A binder for this site has to cover hydrophobic side chains spread over several helices while accommodating the arginines and tyrosines among them, whose polar groups are costly to bury without a partner. The target is an HTH marR-type domain-containing protein from Desulfitobacterium.

Target sequence: MNQHDNFVNFQDISEFYNLMRQITRHIEIFRDNLAKKFNLSGAQLYLLYTLSLKEKCNYSELSKQSGLAKNTVSILVKSLLKENLLEQISEPRDGRITLLTLSIKGKELVQKMVLEAIVTRSEQLESLSKRLYSPKSEDVLSKLRDILDFWGT

The starting design is an 88-residue minibinder: MSEEKSSYKELAKQVENTQKVLEKIEGKDPSKEELKSILEVFIKLVEDFIEAINKGDYASFFILLEGSQDILKKIMRIFKRKLERFLE

It meets the target through its second and third helices. All structures and binding outcomes here are computed, not measured. Each candidate is made from the working design, meaning the best so far, and only an improvement is carried forward.

The first candidate, G67F with K73R, is predicted to weaken binding to the target. Both changes lie in binder helix 3. The glycine grazes target Y49, and the much larger phenylalanine only grazes target Y46. R73 gains a salt bridge to target E28, but binder F62 and E66 lose packing on target V110 and L45, respectively. The new ring may disturb its neighbours, though the changes cannot be judged separately.

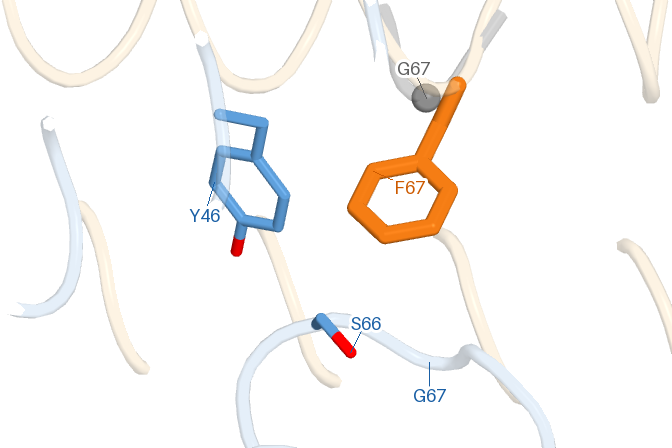
G67F near target Y46, S66 and G67, with the old binder laid onto the new pose, the old side chain gray, the new one orange and target residues blue. Each close-up shows one of several predicted models, with close polar atoms joined by dashes; some don't hold up in repeat predictions, and the text doesn't count them.

The D70E variant is expected to perform on par with the working design. The aspartate, in helix 3, has no steady partner, and the longer glutamate merely brushes target Y46 and S66. D70 stays.

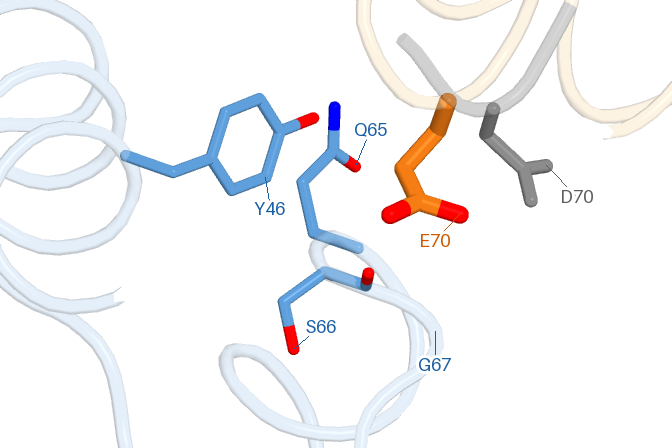
D70E beside target Y46, Q65 and S66.

Computationally, the binder carrying F62W binds more favorably than the working design. In helix 3, the phenylalanine rests against target L45, Y49, V110 and V114. Tryptophan keeps these and adds target L48 and M113, plausibly by covering more of this hydrophobic patch. The binder also shifts, and helix 2 gives up contact with target I23 while reaching V140, so the benefit may not be purely local. W62 is carried forward.

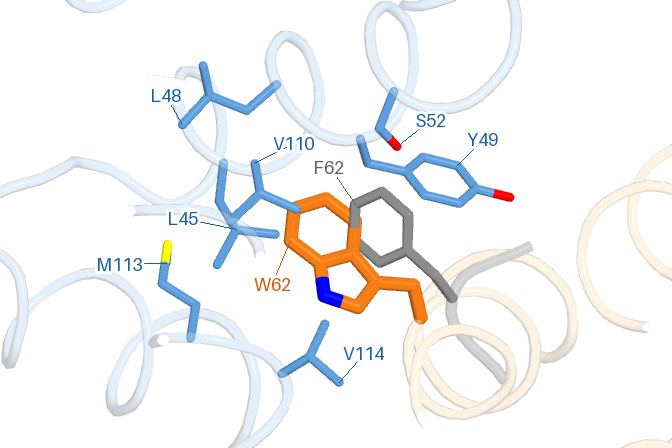
F62W among target L45, L48, Y49, V110, M113 and V114.

I50L makes for a worse predicted binder. This helix 2 side chain moves from target L128 and S129 to L132 and Y133. Further along, binder L39 and E40 leave target V140, while binder K32 and L35 meet target W151. Leucine matches isoleucine in size but branches farther from the backbone, which suggests that shape matters here.

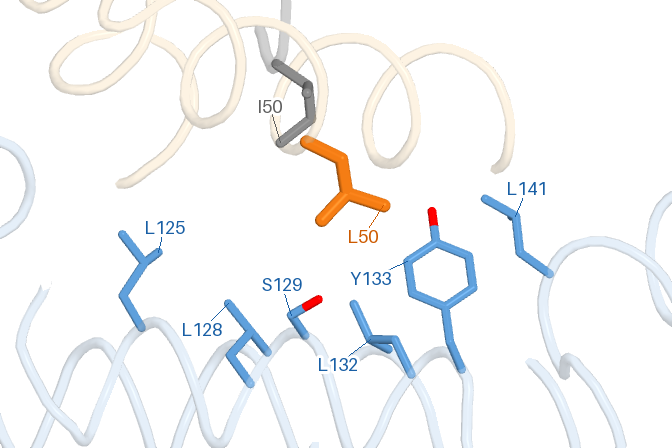
I50L with target L128, S129, L132 and Y133.

Together, K32F and L65I strengthen predicted binding. In helix 2, the lysine touches only target V8, whereas phenylalanine lies against target N9, D12, I13 and F16, the latter two being natural partners for a nonpolar ring. In helix 3, isoleucine keeps leucine's contacts with target F30, R31 and W151. The contacts change more at position 32, but that does not establish which change is responsible. Both join the working design.

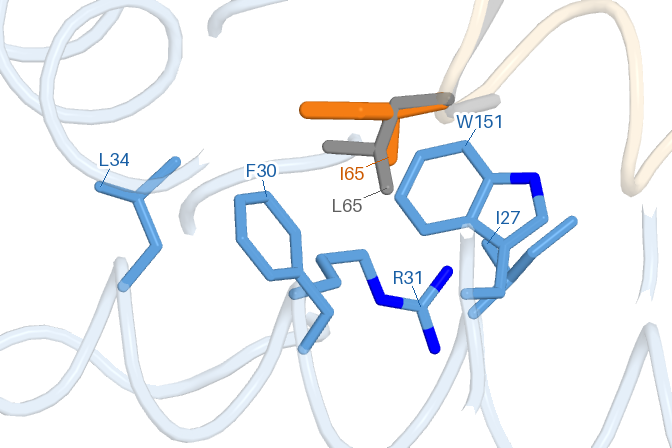
L65I beside target F30, R31 and W151.

The L64H variant is predicted to perform worse than the working design. Leucine, in helix 3, sits against target F150 and W151. Histidine hydrogen-bonds to W151 but loses F150, and binder I65 also loses W151. A new hydrogen bond apparently does not repay the lost nonpolar packing.

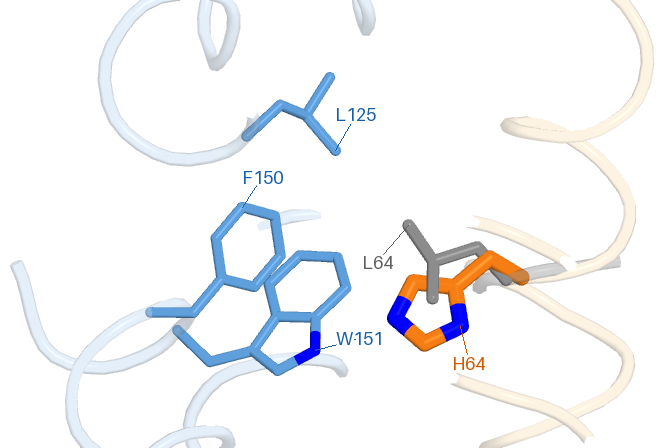
L64H with target L125, F150 and W151.

In the model, the binder carrying W62L and I63V binds more favorably than the working design. Leucine retains target Y49 and V114 but gives up the tryptophan's contacts with L34, L45, V110 and M113. Valine only skims target Y49, where isoleucine packs against both Y49 and L53. These shrinking contacts do not explain the gain. Both changes are kept.

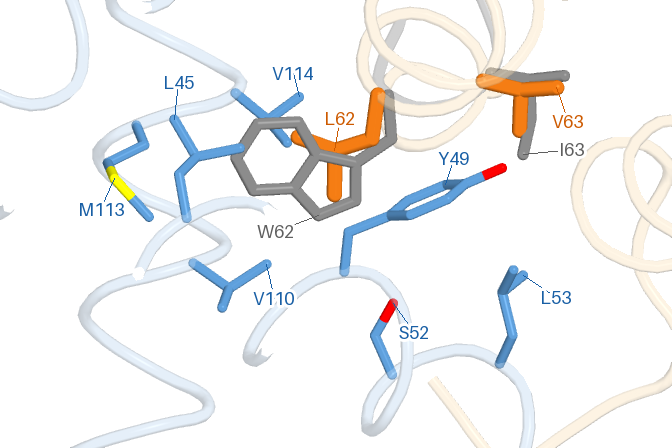
W62L and I63V near target L45, Y49, L53 and V114.

L39Y with M76G makes for a far worse predicted binder. In the working design, L39 of helix 2 nestles among target F16, M20, V140 and L144, and M76 of helix 3 lies along target Y17, M20, R21 and T24. The variant cannot be placed reliably, so its contacts are unknown. Tyrosine may crowd a nonpolar space, while glycine removes a side chain and tends to destabilize helices.

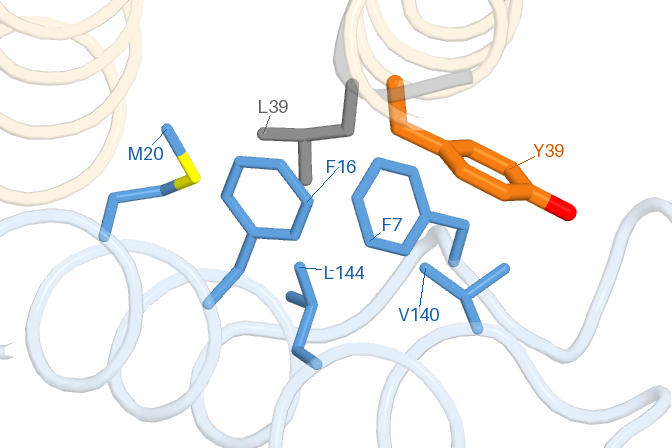
L39Y with target F16, M20, V140 and L144.

Y58V with G67L greatly weakens predicted binding. In helix 3, valine keeps the tyrosine's contact with target I118 but trades L115 for V114. Leucine packs against target Y49, which glycine hardly reaches, and binder L39 loses target L144. The contacts alone do not account for so large a drop, which could reflect the missing ring at 58, bulk at 67, or both.

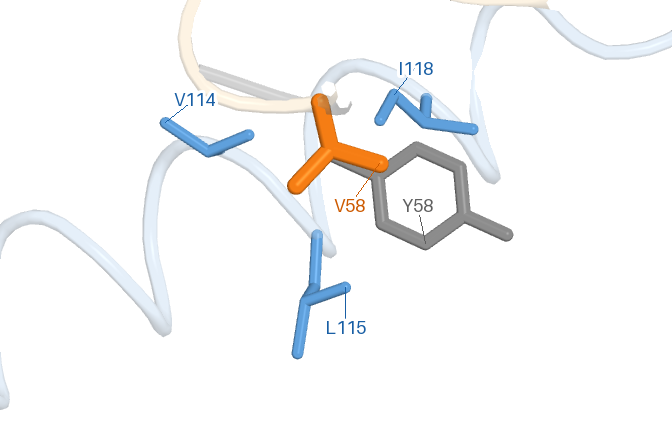
Y58V beside target V114, L115 and I118.

The variant with M76F and K82Q, both in helix 3, is expected to perform far worse than the working design. Phenylalanine meets the same target residues as methionine, and glutamine loses the lysine's faint contact with target I13. The binder shifts, however, breaking the salt bridge from its K9 to target E55 and separating its A12 from target L53. A rigid ring may fit at 76 only by displacing the binder.

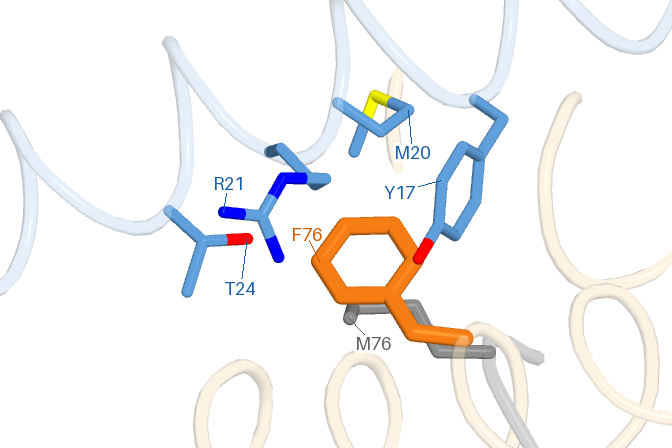
M76F against target Y17, M20, R21 and T24.

Computationally, the binder carrying F32V and I43S binds far less favorably than the working design. Valine abandons the ring's patch around target I13 and F16 and just grazes V8. Serine scarcely reaches target K143, where isoleucine covers V140, K143 and L144. The binder shifts, probably because helix 2 has lost nonpolar surface in both places.

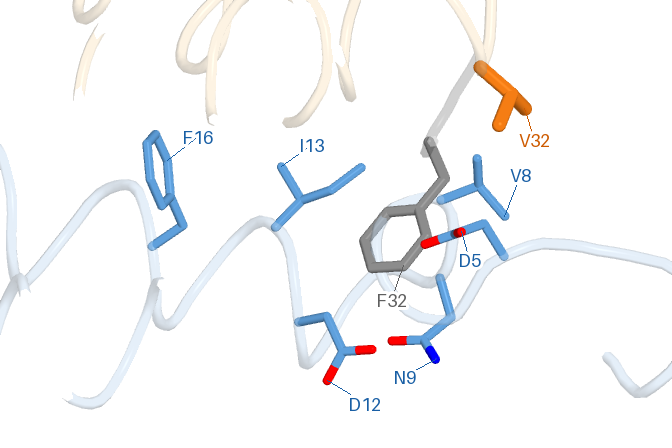
F32V near target V8, N9, D12, I13 and F16.

I38L makes for an essentially unchanged binder in the prediction. Neither side chain at this helix 2 position has steady contact with the target, which probably explains the tolerance. I38 stays.

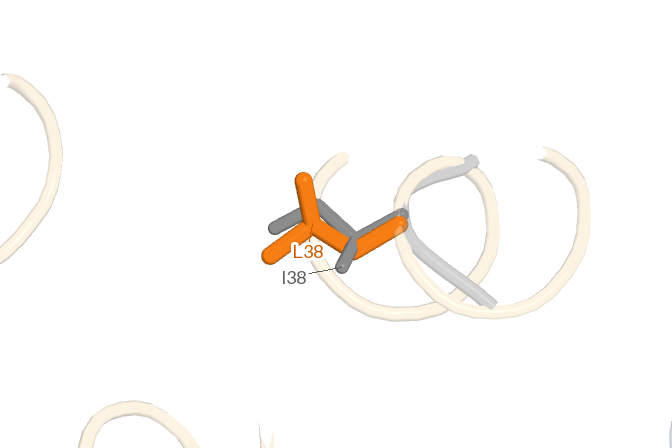
I38L, with no target residue close enough to be drawn.

I50T with E51Q leaves predicted binding about the same. Threonine keeps target L128 and S129 and adds L125, while glutamine gives up the glutamate's hydrogen bond to target Y133. Like isoleucine and unlike leucine, threonine branches at the beta carbon, which may preserve the fit, although the paired changes could also offset each other. Neither is kept.

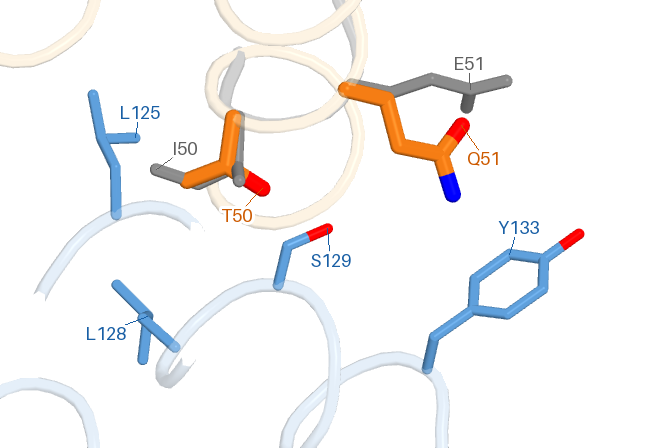
I50T and E51Q with target L125, L128, S129 and Y133.

The M76I variant performs on par with the working design in the model. Isoleucine holds target Y17, M20 and R21, though it misses T24. Set beside the glycine and phenylalanine candidates, this suggests that a medium-sized aliphatic side chain suits the position. M76 remains.

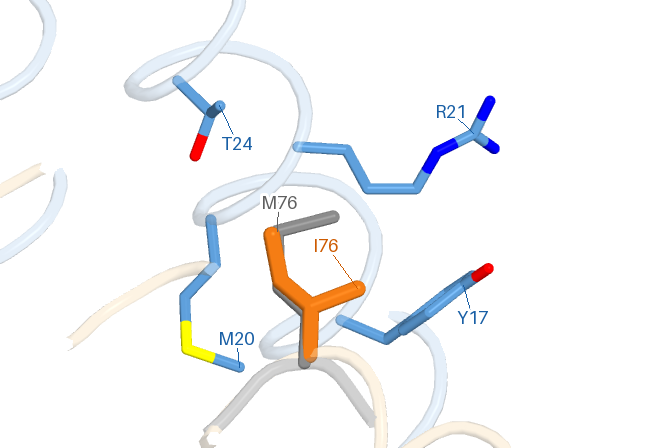
M76I against target Y17, M20, R21 and T24.

The binder carrying F32K and E47K is computed to bind far less favorably than the working design. Lysine at 32 finds no steady partner in place of the ring's contacts. E47, in helix 2, forms a salt bridge with target K143, packs against L132 and Y133, and makes a backbone hydrogen bond to Y133. Its replacement only brushes L132 and Y133, and the binder shifts. Lost packing and repulsion from target K143 are both plausible causes.

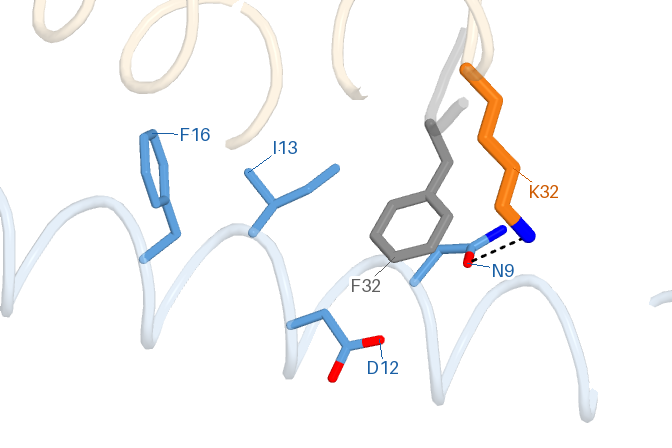
F32K near target N9, D12, I13 and F16.

V46P with E47D makes for a far worse predicted binder. In the working design, V46 rests on target I147, next to E47 and its salt bridge. No trustworthy arrangement emerges for the variant. Proline lacks the backbone NH that a helix uses for hydrogen bonding and may kink helix 2, while aspartate keeps the charge but may fall short of target K143.

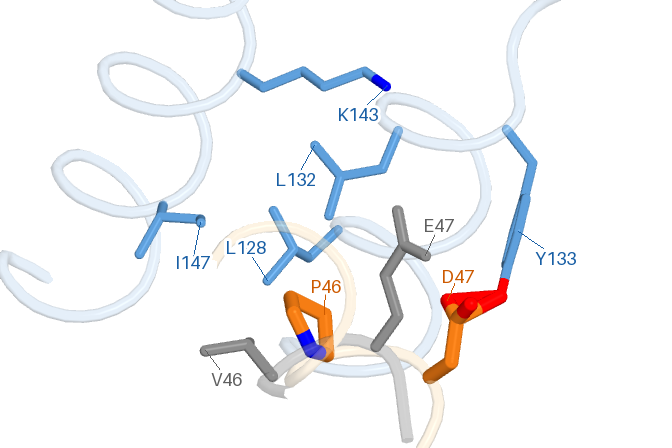
V46P and E47D with target L132, Y133, K143 and I147.

K80R leaves predicted binding essentially unchanged. Both long, positively charged side chains lie against target Y17 from helix 3, so arginine seems to offer nothing new. K80 stays.

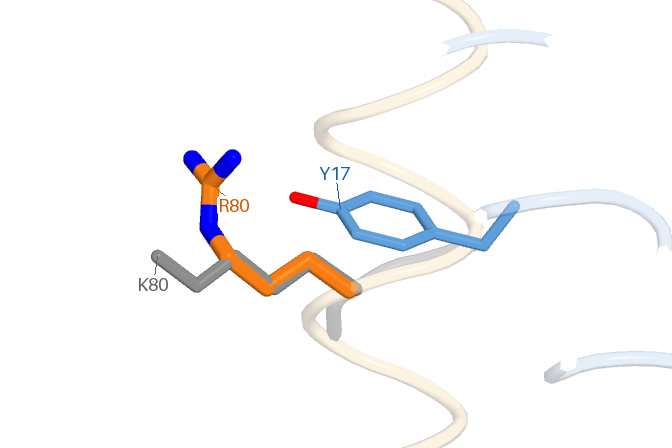
K80R beside target Y17.

The best design overall carries K32F, F62L, I63V and L65I relative to the start. It is predicted to bind far better than the starting design, with a confidently modelled interface.

Final sequence: MSEEKSSYKELAKQVENTQKVLEKIEGKDPSFEELKSILEVFIKLVEDFIEAINKGDYASFLVLIEGSQDILKKIMRIFKRKLERFLE

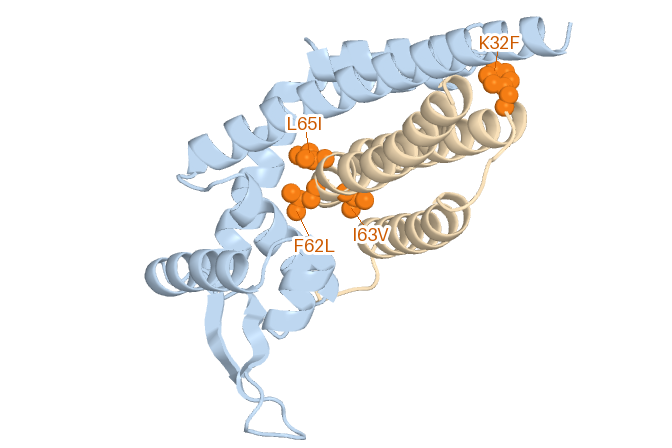
The whole final complex, with the target pale blue, the binder pale orange and side chains that differ from the start as orange spheres.

The predictions favor a broad nonpolar face across binder helices 2 and 3. On helix 2, that means an aromatic ring at 32 against target I13 and F16, aliphatic residues at 39, 43 and 46 along target V140, L144 and I147, glutamate at 47 facing target K143, and probably a beta-branched residue at 50. On helix 3, they favor leucine at 64 against target F150 and W151, and methionine or isoleucine at 76 against target Y17 and M20. At 62, tryptophan outperforms phenylalanine, yet leucine paired with V63 does better still, so size alone is a poor guide. Binder Y58, F61, I65, F79, L83 and F86 extend the modelled face, with salt bridges from binder K9 to target E55 and binder E66 to target R31, though none of these is tested alone.

The predictions disfavor histidine at binder position 64 and leucine at 50. On the less certain evidence of paired changes, they also argue against bulk at 67, larger aromatic replacements at 39 and 76, smaller side chains at 32, 43 and 58, a reversed or shortened charged side chain at 47, and introducing proline or glycine where a helix packs against the target.